# Designing a minibinder for the GAF domain of a Nif-specific regulator

How can a small protein cover a greasy patch of helix while also accommodating the charges around it? The target, the GAF domain of the Nif-specific regulatory protein from Sinorhizobium fredii, presents leucine, valine, phenylalanine and methionine beside lysine, arginine and glutamate. Burying the first group is generally favorable, whereas burying the second without polar partners is costly.

Target sequence: SLEIKLANVINTLPALLPMRRGAIVVVGAEGEPETTATFGVEPPSSGARHIAAKAAIDRIVAKGAPLVVPDTCKSELFQDELQSIVSGTGQVTFIGVPMKADQETLGTLWIDRAKDGAATRTQFEEEVRFLSMVANLAARAV

Starting binder, 77 residues: MEEFDDLDFDDDEDDFEALLYFLRKKLKRAKNSGKFEYIKEKIYELFDSLSDYLDDEEIGEADEALDEVQEEYEENQ

Backbone model:
């Protein structure tokens, strides 16, 4: 099924690049994001529906373009996430890419990880290109 | 400076080649860490998950790239 295939995709990525968490989020018929596959993302303890990195996802979908946030603590996109990551103690880098088919953004693939102070723009560009191609292949399945 | 959103690669002729380049680099680096077979297995798992959406040319290119890295690995053992 689609969910199984996307789960298999997201579960292979930690072996291929530095990654703490990740998700594939598909945009539903009314434009609302719905998490389809995750790695390392814990369900909310309150039982309320929650979509990790929602503001960043919304921006990626709206622009149809990748988004790299080297330090989520310094981004307005992650202010609500900071409150929900109380148990986390380190700085976090976010990388998200659109899932595109025929110039339509069908969802996102994103990952995060502990911030690496030695990371360069060139390294982010390589990772974005890789993740974008994976996401666009996955979009063929949606 | 706190975020990048200008990383558009829309003019690349073969984004699949860029994917293969990234994966080949990971495999070549893995030979020095003793994880070559594990990383290779994960790459095959990734392609298996996406295989219904690859055309015959893409599948052939992936097989050829992986075979080439395997041969180089065996030559350096």
């Amino acid at each position: 099924s689609l969910e199984i295939k996307l789960a298999n995709v997201i579960n292979t990525l930690p072996a291929l690049l530095p990654m703490r968490r990740g998700a594939i989020v598909v945009v539903g018929a009314e434009g609302e994001p719905e998490t389809t596959a995750t790695f390392g993302v814990e369900p909310p303890s309150s039982g309320a529906r929650h979509i990790a990195a929602k503001a960043a996802i919304d921006r990626i979908v709206a622009k149809g373009a990748p988004l790299v946030v080297p330090d989520t603590c310094k981004s307005e996109l992650f202010q609500d996430e900071l409150q929900s990551i109380v148990s986390g103690t380190g700085q976090v880098t976010f990388i998200g890419v659109p899932m595109k088919a025929d110039q339509e953004t069908l969802g996102t693939l994103w990952i995060d990880r502990a911030k690496d102070g030695a990371a360069t723009r060139t390294q982010f560009e390589e990772e974005v290109r890789f993740l974008s191609m994976v996401a666009n292949l996955a979009a063929r399945a949606v | 400076m706190e975020e990048f959103d200008d990383l558009d690669f829309d003019d690349d002729e073969d984004d699949f080649e860029a994917l293969l380049y990234f994966l080949r680099k990971k495999l070549k680096r893995a030979k020095n860490s003793g994880k070559f077979e594990y990383i290779k297995e994960k790459i095959y798992e990734l392609f298996d998950s996406l295989s219904d959406y690859l055309d015959d040319e893409e599948i052939g290119e992936a097989d050829e790239a992986l075979d080439e890295v395997q041969e180089e690995y065996e030559e350096n053992q």

All structures and outcomes here are computed predictions, not laboratory measurements.

The binder's acidic N-terminal loop runs past target Arg59, Val68 and Arg121. Helix 1 lies on target Phe130 and Met133, and helix 2 stretches from target Ala15 to Lys5 and Arg140. Each variant makes its swaps in the parent, the best design so far, and is ranked against it.

## F9M/F16M

F9M/F16M ranks level with the parent. In the binder's loop, Met9 keeps Phe9's contact with target Val128 and trades Glu125 for Pro66 and Arg129. In helix 1, Met16 rests on target Met133, which Phe16 only grazes. Flexible hydrophobic chains seem to substitute for the rings without advantage, so the parent stays.

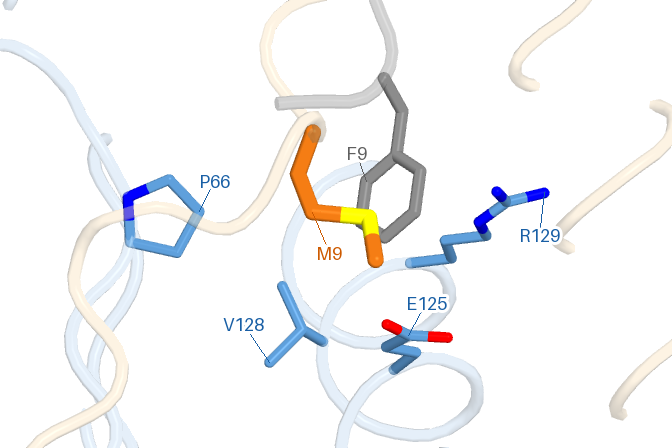
F9M near target Pro66, Glu125, Val128 and Arg129, with the old side chain gray, the new one orange and target residues blue. Only one of the repeated predictions is pictured each time, with dashes for its possible hydrogen bonds; only those that persist from model to model count as bonds in the text.

## F16Y/Y53E

This variant ranks higher. Binder Tyr16, like Phe16, hardly reaches target Met133. In helix 2, Glu53 preserves Tyr53's packing against target Lys5, Arg140 and Ala141 and its backbone hydrogen bond to Arg140, while adding a salt bridge to Lys5. An acid suits this basic corner and plausibly explains the gain, though neither swap is tested alone. Both enter the parent.

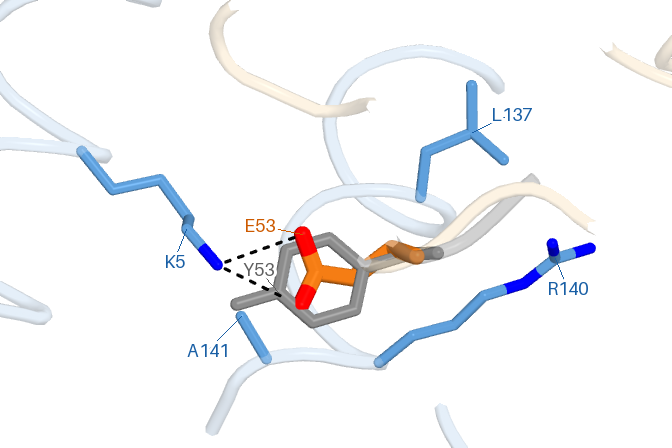
Y53E beside target Lys5, Leu137, Arg140 and Ala141.

## I39V/K42S

I39V/K42S leaves the ranking essentially unchanged. Binder Ile39 and Lys42, in helix 2, both lean on target Ala15, whereas the shorter Val39 and Ser42 only brush that area. Close packing here appears dispensable, but the swaps are not kept.

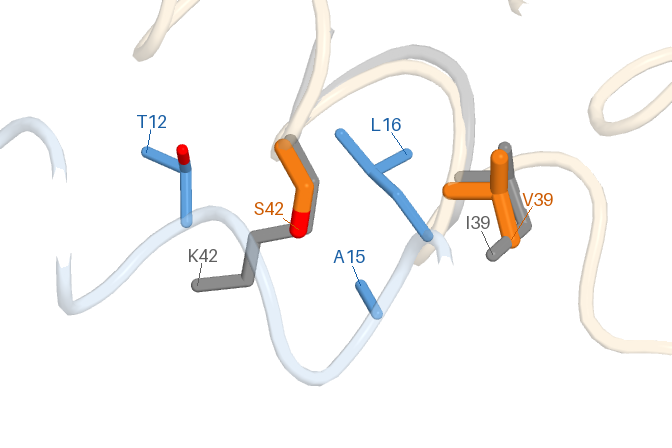
K42S and I39V near target Thr12, Ala15 and Leu16.

## I39L/S49L

With I39L/S49L, the design ranks far lower and is dropped. Binder Leu39 loosens its contact with target Ala15, much as Val39 does. In helix 2, Leu49 presses on target Asn8 and Val9, which Ser49 merely skims. Elsewhere, binder Leu23 loses target Leu16, and binder Leu46 loses target Thr12. Bulk at position 49 may disturb how the helices sit, although Leu39 could contribute.

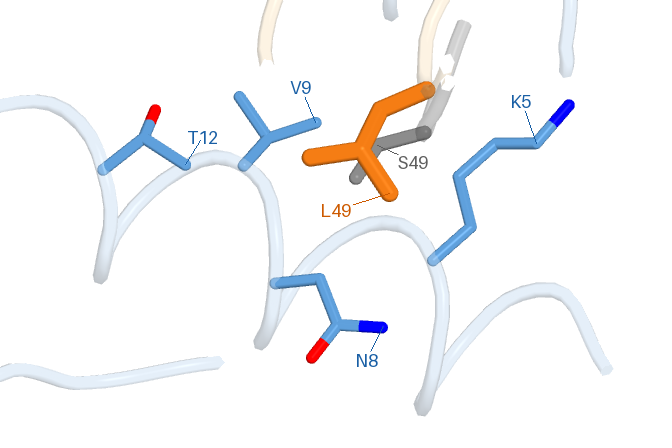
S49L facing target Lys5, Asn8, Val9 and Thr12.

## E45K/D52S

The E45K/D52S variant ranks about even, and the parent is retained. In helix 2, Lys45 lies against target Asn8 and Thr12, where Glu45 barely meets Thr12. Binder Ser52 replaces Asp52's glancing contact with target Lys5 with a hydrogen bond. Extra contacts do not automatically make a better design.

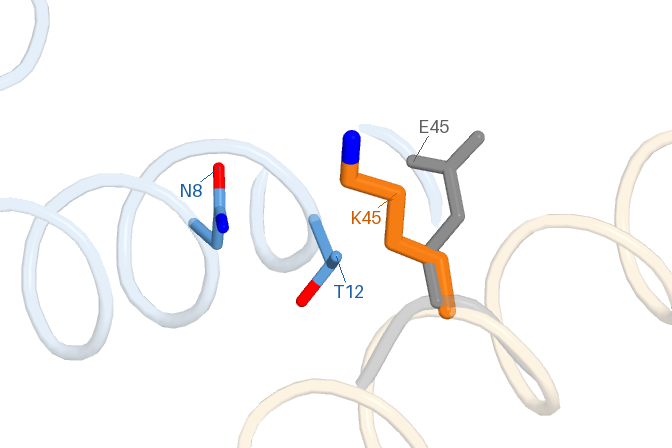
E45K alongside target Asn8 and Thr12.

## Y16W/L19Y

Y16W/L19Y ties with the parent and is set aside. In helix 1, Trp16 sits more fully on target Met133 than Tyr16 does. Binder Tyr19 extends Leu19's contacts with target Phe130 and Met133 to Val134 and Leu137. The patch accepts larger rings, but binder Leu46 loses target Val134, so some of the new packing may simply replace old packing.

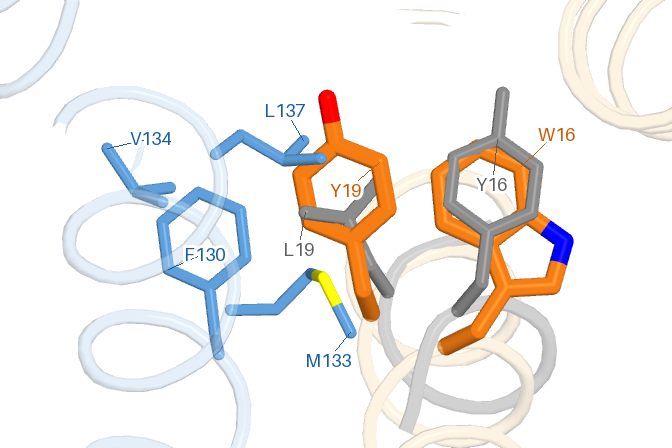
L19Y and Y16W with target Phe130, Met133, Val134 and Leu137.

## L23M/S49Y

This pair ranks far lower and is discarded. In helix 1, Leu23 contacts target Leu16 and Phe130, while Met23 scarcely reaches Phe130. Binder Tyr49 leans on target Asn8, and binder Lys26, Ile39 and Leu46 lose packing along that same target helix. A large residue at 49 again accompanies a steep fall, suggesting crowding, though the loss of Leu23 may also matter.

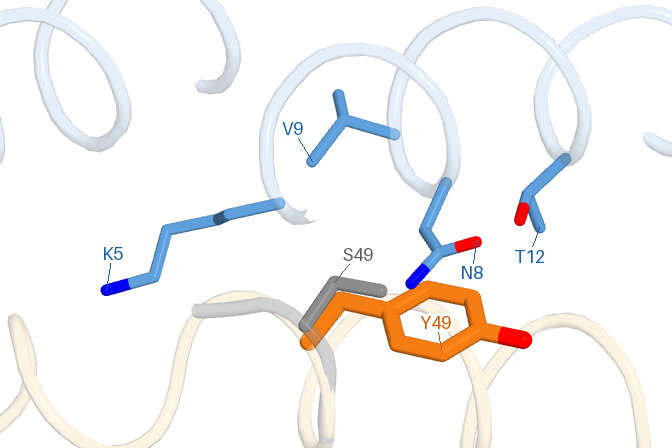
S49Y opposite target Lys5, Asn8, Val9 and Thr12.

## L7A/E53I

L7A/E53I ranks lower, so the parent stands. In the binder's loop, Ala7 gives up Leu7's packing on target Glu125 and Val128. Binder Ile53 keeps target Arg140 and Ala141 but loses Lys5, salt bridge included. Either the lost hydrophobic contact or the lost polar partner could be responsible.

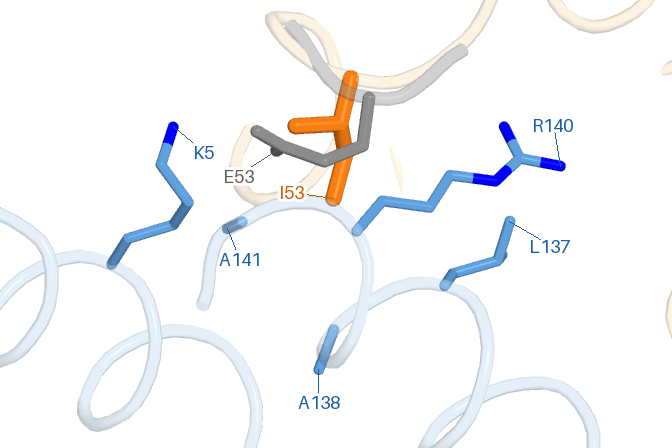
E53I among target Lys5, Leu137, Ala138, Arg140 and Ala141.

## D11A/D48E

The D11A/D48E variant ranks higher and becomes the parent. Neither binder position, 11 in the loop or 48 in helix 2, holds a steady target contact before or after, yet the pose shifts. Binder Asp6 takes over from Glu3 in pairing with target Arg59, Leu7 replaces Phe4 on target Val68, and Asp8 makes a backbone hydrogen bond to target Arg121. The effect is presumably indirect, perhaps through loop shape or glutamate's greater helix propensity.

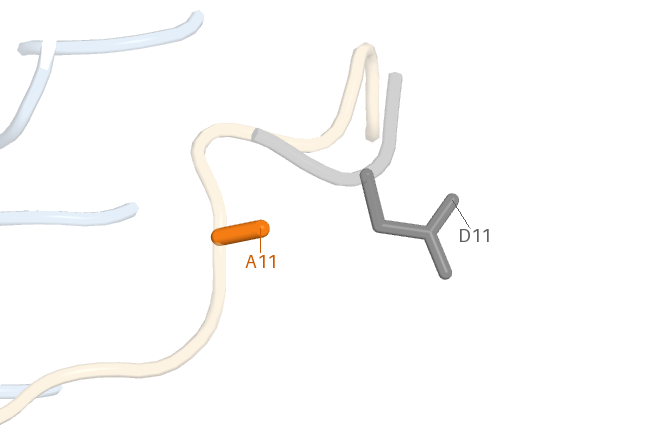
D11A with the old binder laid onto the new pose and no target residue near enough to draw.

## A18P/E45Q

A18P/E45Q ranks far lower and is not kept. In helix 1, Ala18 rests on target Arg129, but Pro18 hardly does. Binder Gln45, like Glu45, only grazes target Thr12. The loop also loses its newly gained contacts, with Glu3 and Phe4 returning to their earlier partners. Proline is the likelier cause, since it restricts the backbone and lacks an amide hydrogen, but it is not tested alone.

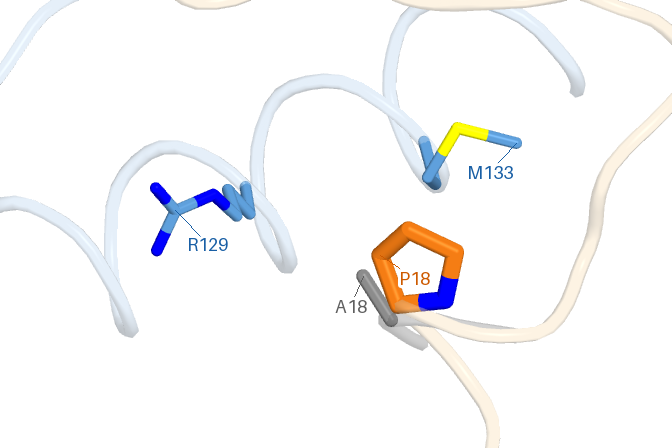
A18P next to target Arg129 and Met133.

## L19M/S49A

The ranking holds steady with L19M/S49A, and the parent remains. Binder Met19 covers target Phe130, Met133 and Val134, as Leu19 now does, and adds Leu137. Binder Ala49 retains Ser49's present contact with target Asn8. This fits the idea that position 49 needs smallness more than a hydroxyl.

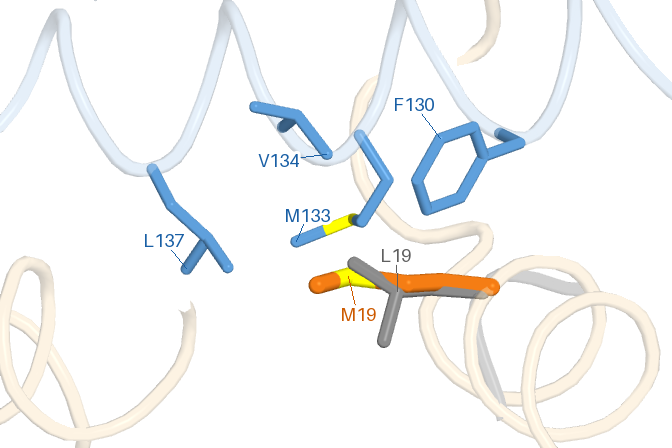
L19M over target Phe130, Met133, Val134 and Leu137.

## E2H/E53Q

E2H/E53Q ranks on a par with the parent, which is kept. At the loop's tip, His2 loses Glu2's faint contact with target Lys74. Binder Gln53 replaces the salt bridge to target Lys5 with a hydrogen bond and still contacts Arg140 and Ala141. A neutral polar partner for Lys5 apparently suffices.

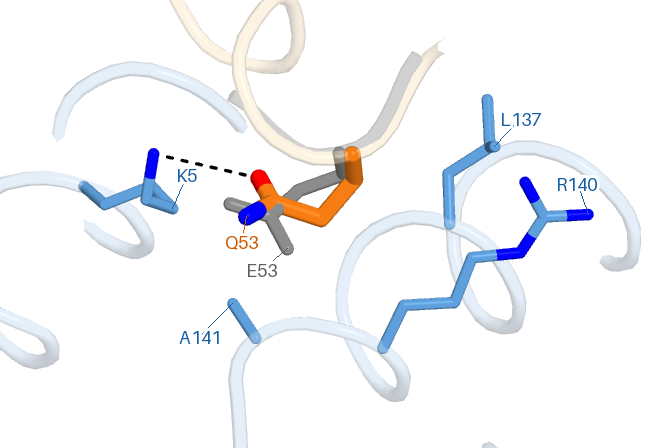
E53Q with target Lys5, Leu137, Arg140 and Ala141.

## L19M/K26R

This combination ranks neither higher nor lower and is passed over. Binder Met19 again adds target Leu137. In helix 1, Arg26 keeps Lys26's packing on target Leu16 and donates a hydrogen bond to the backbone of target Ala15. Losses elsewhere, including binder Tyr38's contact with that alanine, may offset these additions.

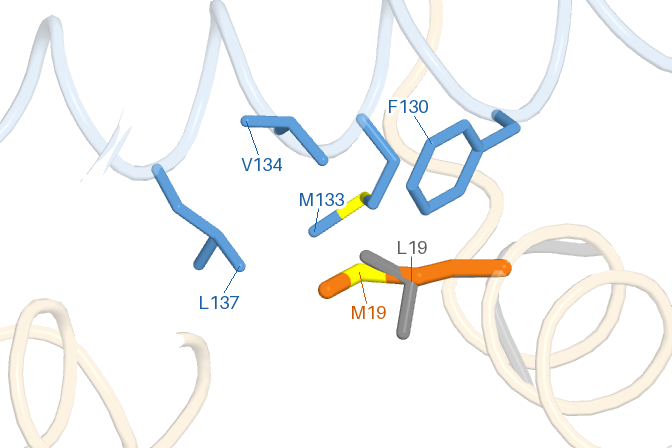
L19M beside target Phe130, Met133, Val134 and Leu137.

## L7F/D12Q

For L7F/D12Q the ranking is about the same, and the parent carries on. Binder Phe7 only skims target Val68, where Leu7 packs, but binder Phe4 moves back onto it. Also in the loop, Gln12 brushes target Lys100, as Asp12 does, along with Val128, Ser132 and Asn136. The loop seems to have several comparable arrangements.

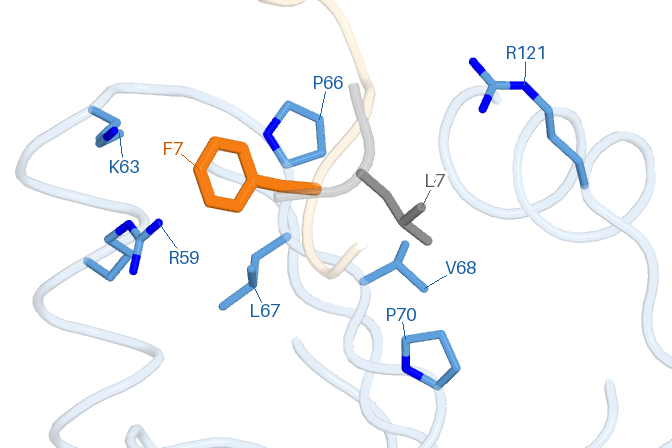
L7F near target Arg59, Pro66, Val68 and Arg121.

## Y21W/E45R

Y21W/E45R ranks alongside the parent without replacing it. In helix 1, Trp21 lies against target Glu126, which Tyr21 barely meets. Binder Arg45 touches target Thr12 as lightly as Glu45 does. Both positions look peripheral, which would explain the tolerance of a larger ring and a reversed charge.

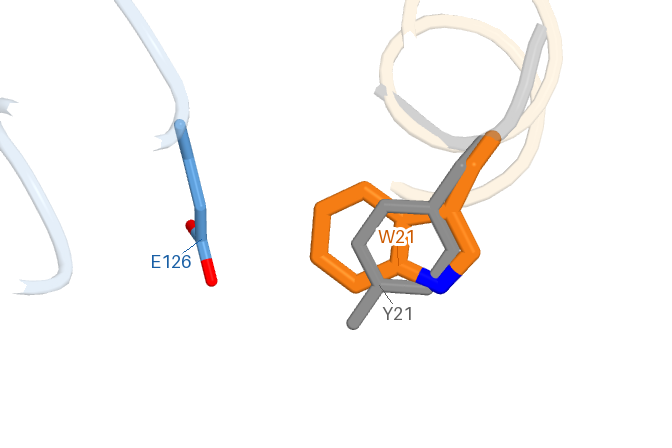
Y21W next to target Glu126.

## L46W/E53F

With L46W/E53F, the design ranks far lower and is rejected. In helix 2, Trp46 adds target Leu16 and Met133 to Leu46's contacts with Thr12, Phe130 and Val134. Binder Phe53 packs against target Lys5, Val9, Leu137 and Ala141 but offers the lysine no polar partner. The pose shifts, and the loop loses its links from Asp6 and Asp8 to target Arg59 and Arg121. Crowding at 46, lost polarity at 53, or both may outweigh the wider packing.

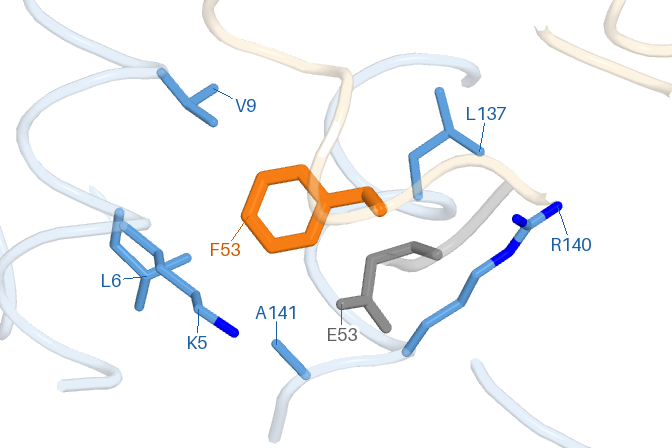
E53F amid target Lys5, Val9, Leu137, Arg140 and Ala141.

## The best design

The best design carries F16Y/Y53E/D11A/D48E. It ranks far higher than the start, and its interface is predicted with confidence.

Final sequence: MEEFDDLDFDADEDDYEALLYFLRKKLKRAKNSGKFEYIKEKIYELFESLSDELDDEEIGEADEALDEVQEEYEENQ

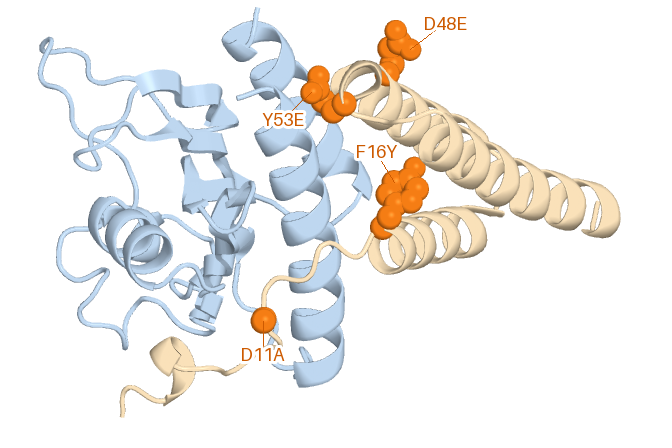
The whole final complex, with the target pale blue, the binder pale orange and side chains that differ from the start as orange spheres.

## What this target wants

The predictions favor a hydrophobic center, with binder Leu19, Phe22, Leu23, Leu46, Leu50 and Leu54 covering target Val9, Leu16, Phe130, Met133, Val134 and Leu137. Position 19 also accepts methionine or tyrosine. In the loop, hydrophobic residues at 7 and 9 cover target Val68 and Val128.

Around this center, the favored design matches charges: binder Asp6, Asp15, Lys25 and Glu58 pair with target Arg59, Arg129, Glu126 and Arg140, respectively, though these pairs are not tested directly. Binder position 53 does best with glutamate or glutamine facing target Lys5, and position 49 with serine or alanine beside target Asn8.

The predictions argue against bulk at binder position 49, proline at 18, tryptophan at 46 and purely nonpolar side chains at 53. Each warning comes from paired swaps, as does the tentative case against Ala7, Met23 and Leu39. Adding contacts is a poor guide by itself, and residues off the interface deserve attention because they can alter the modelled pose.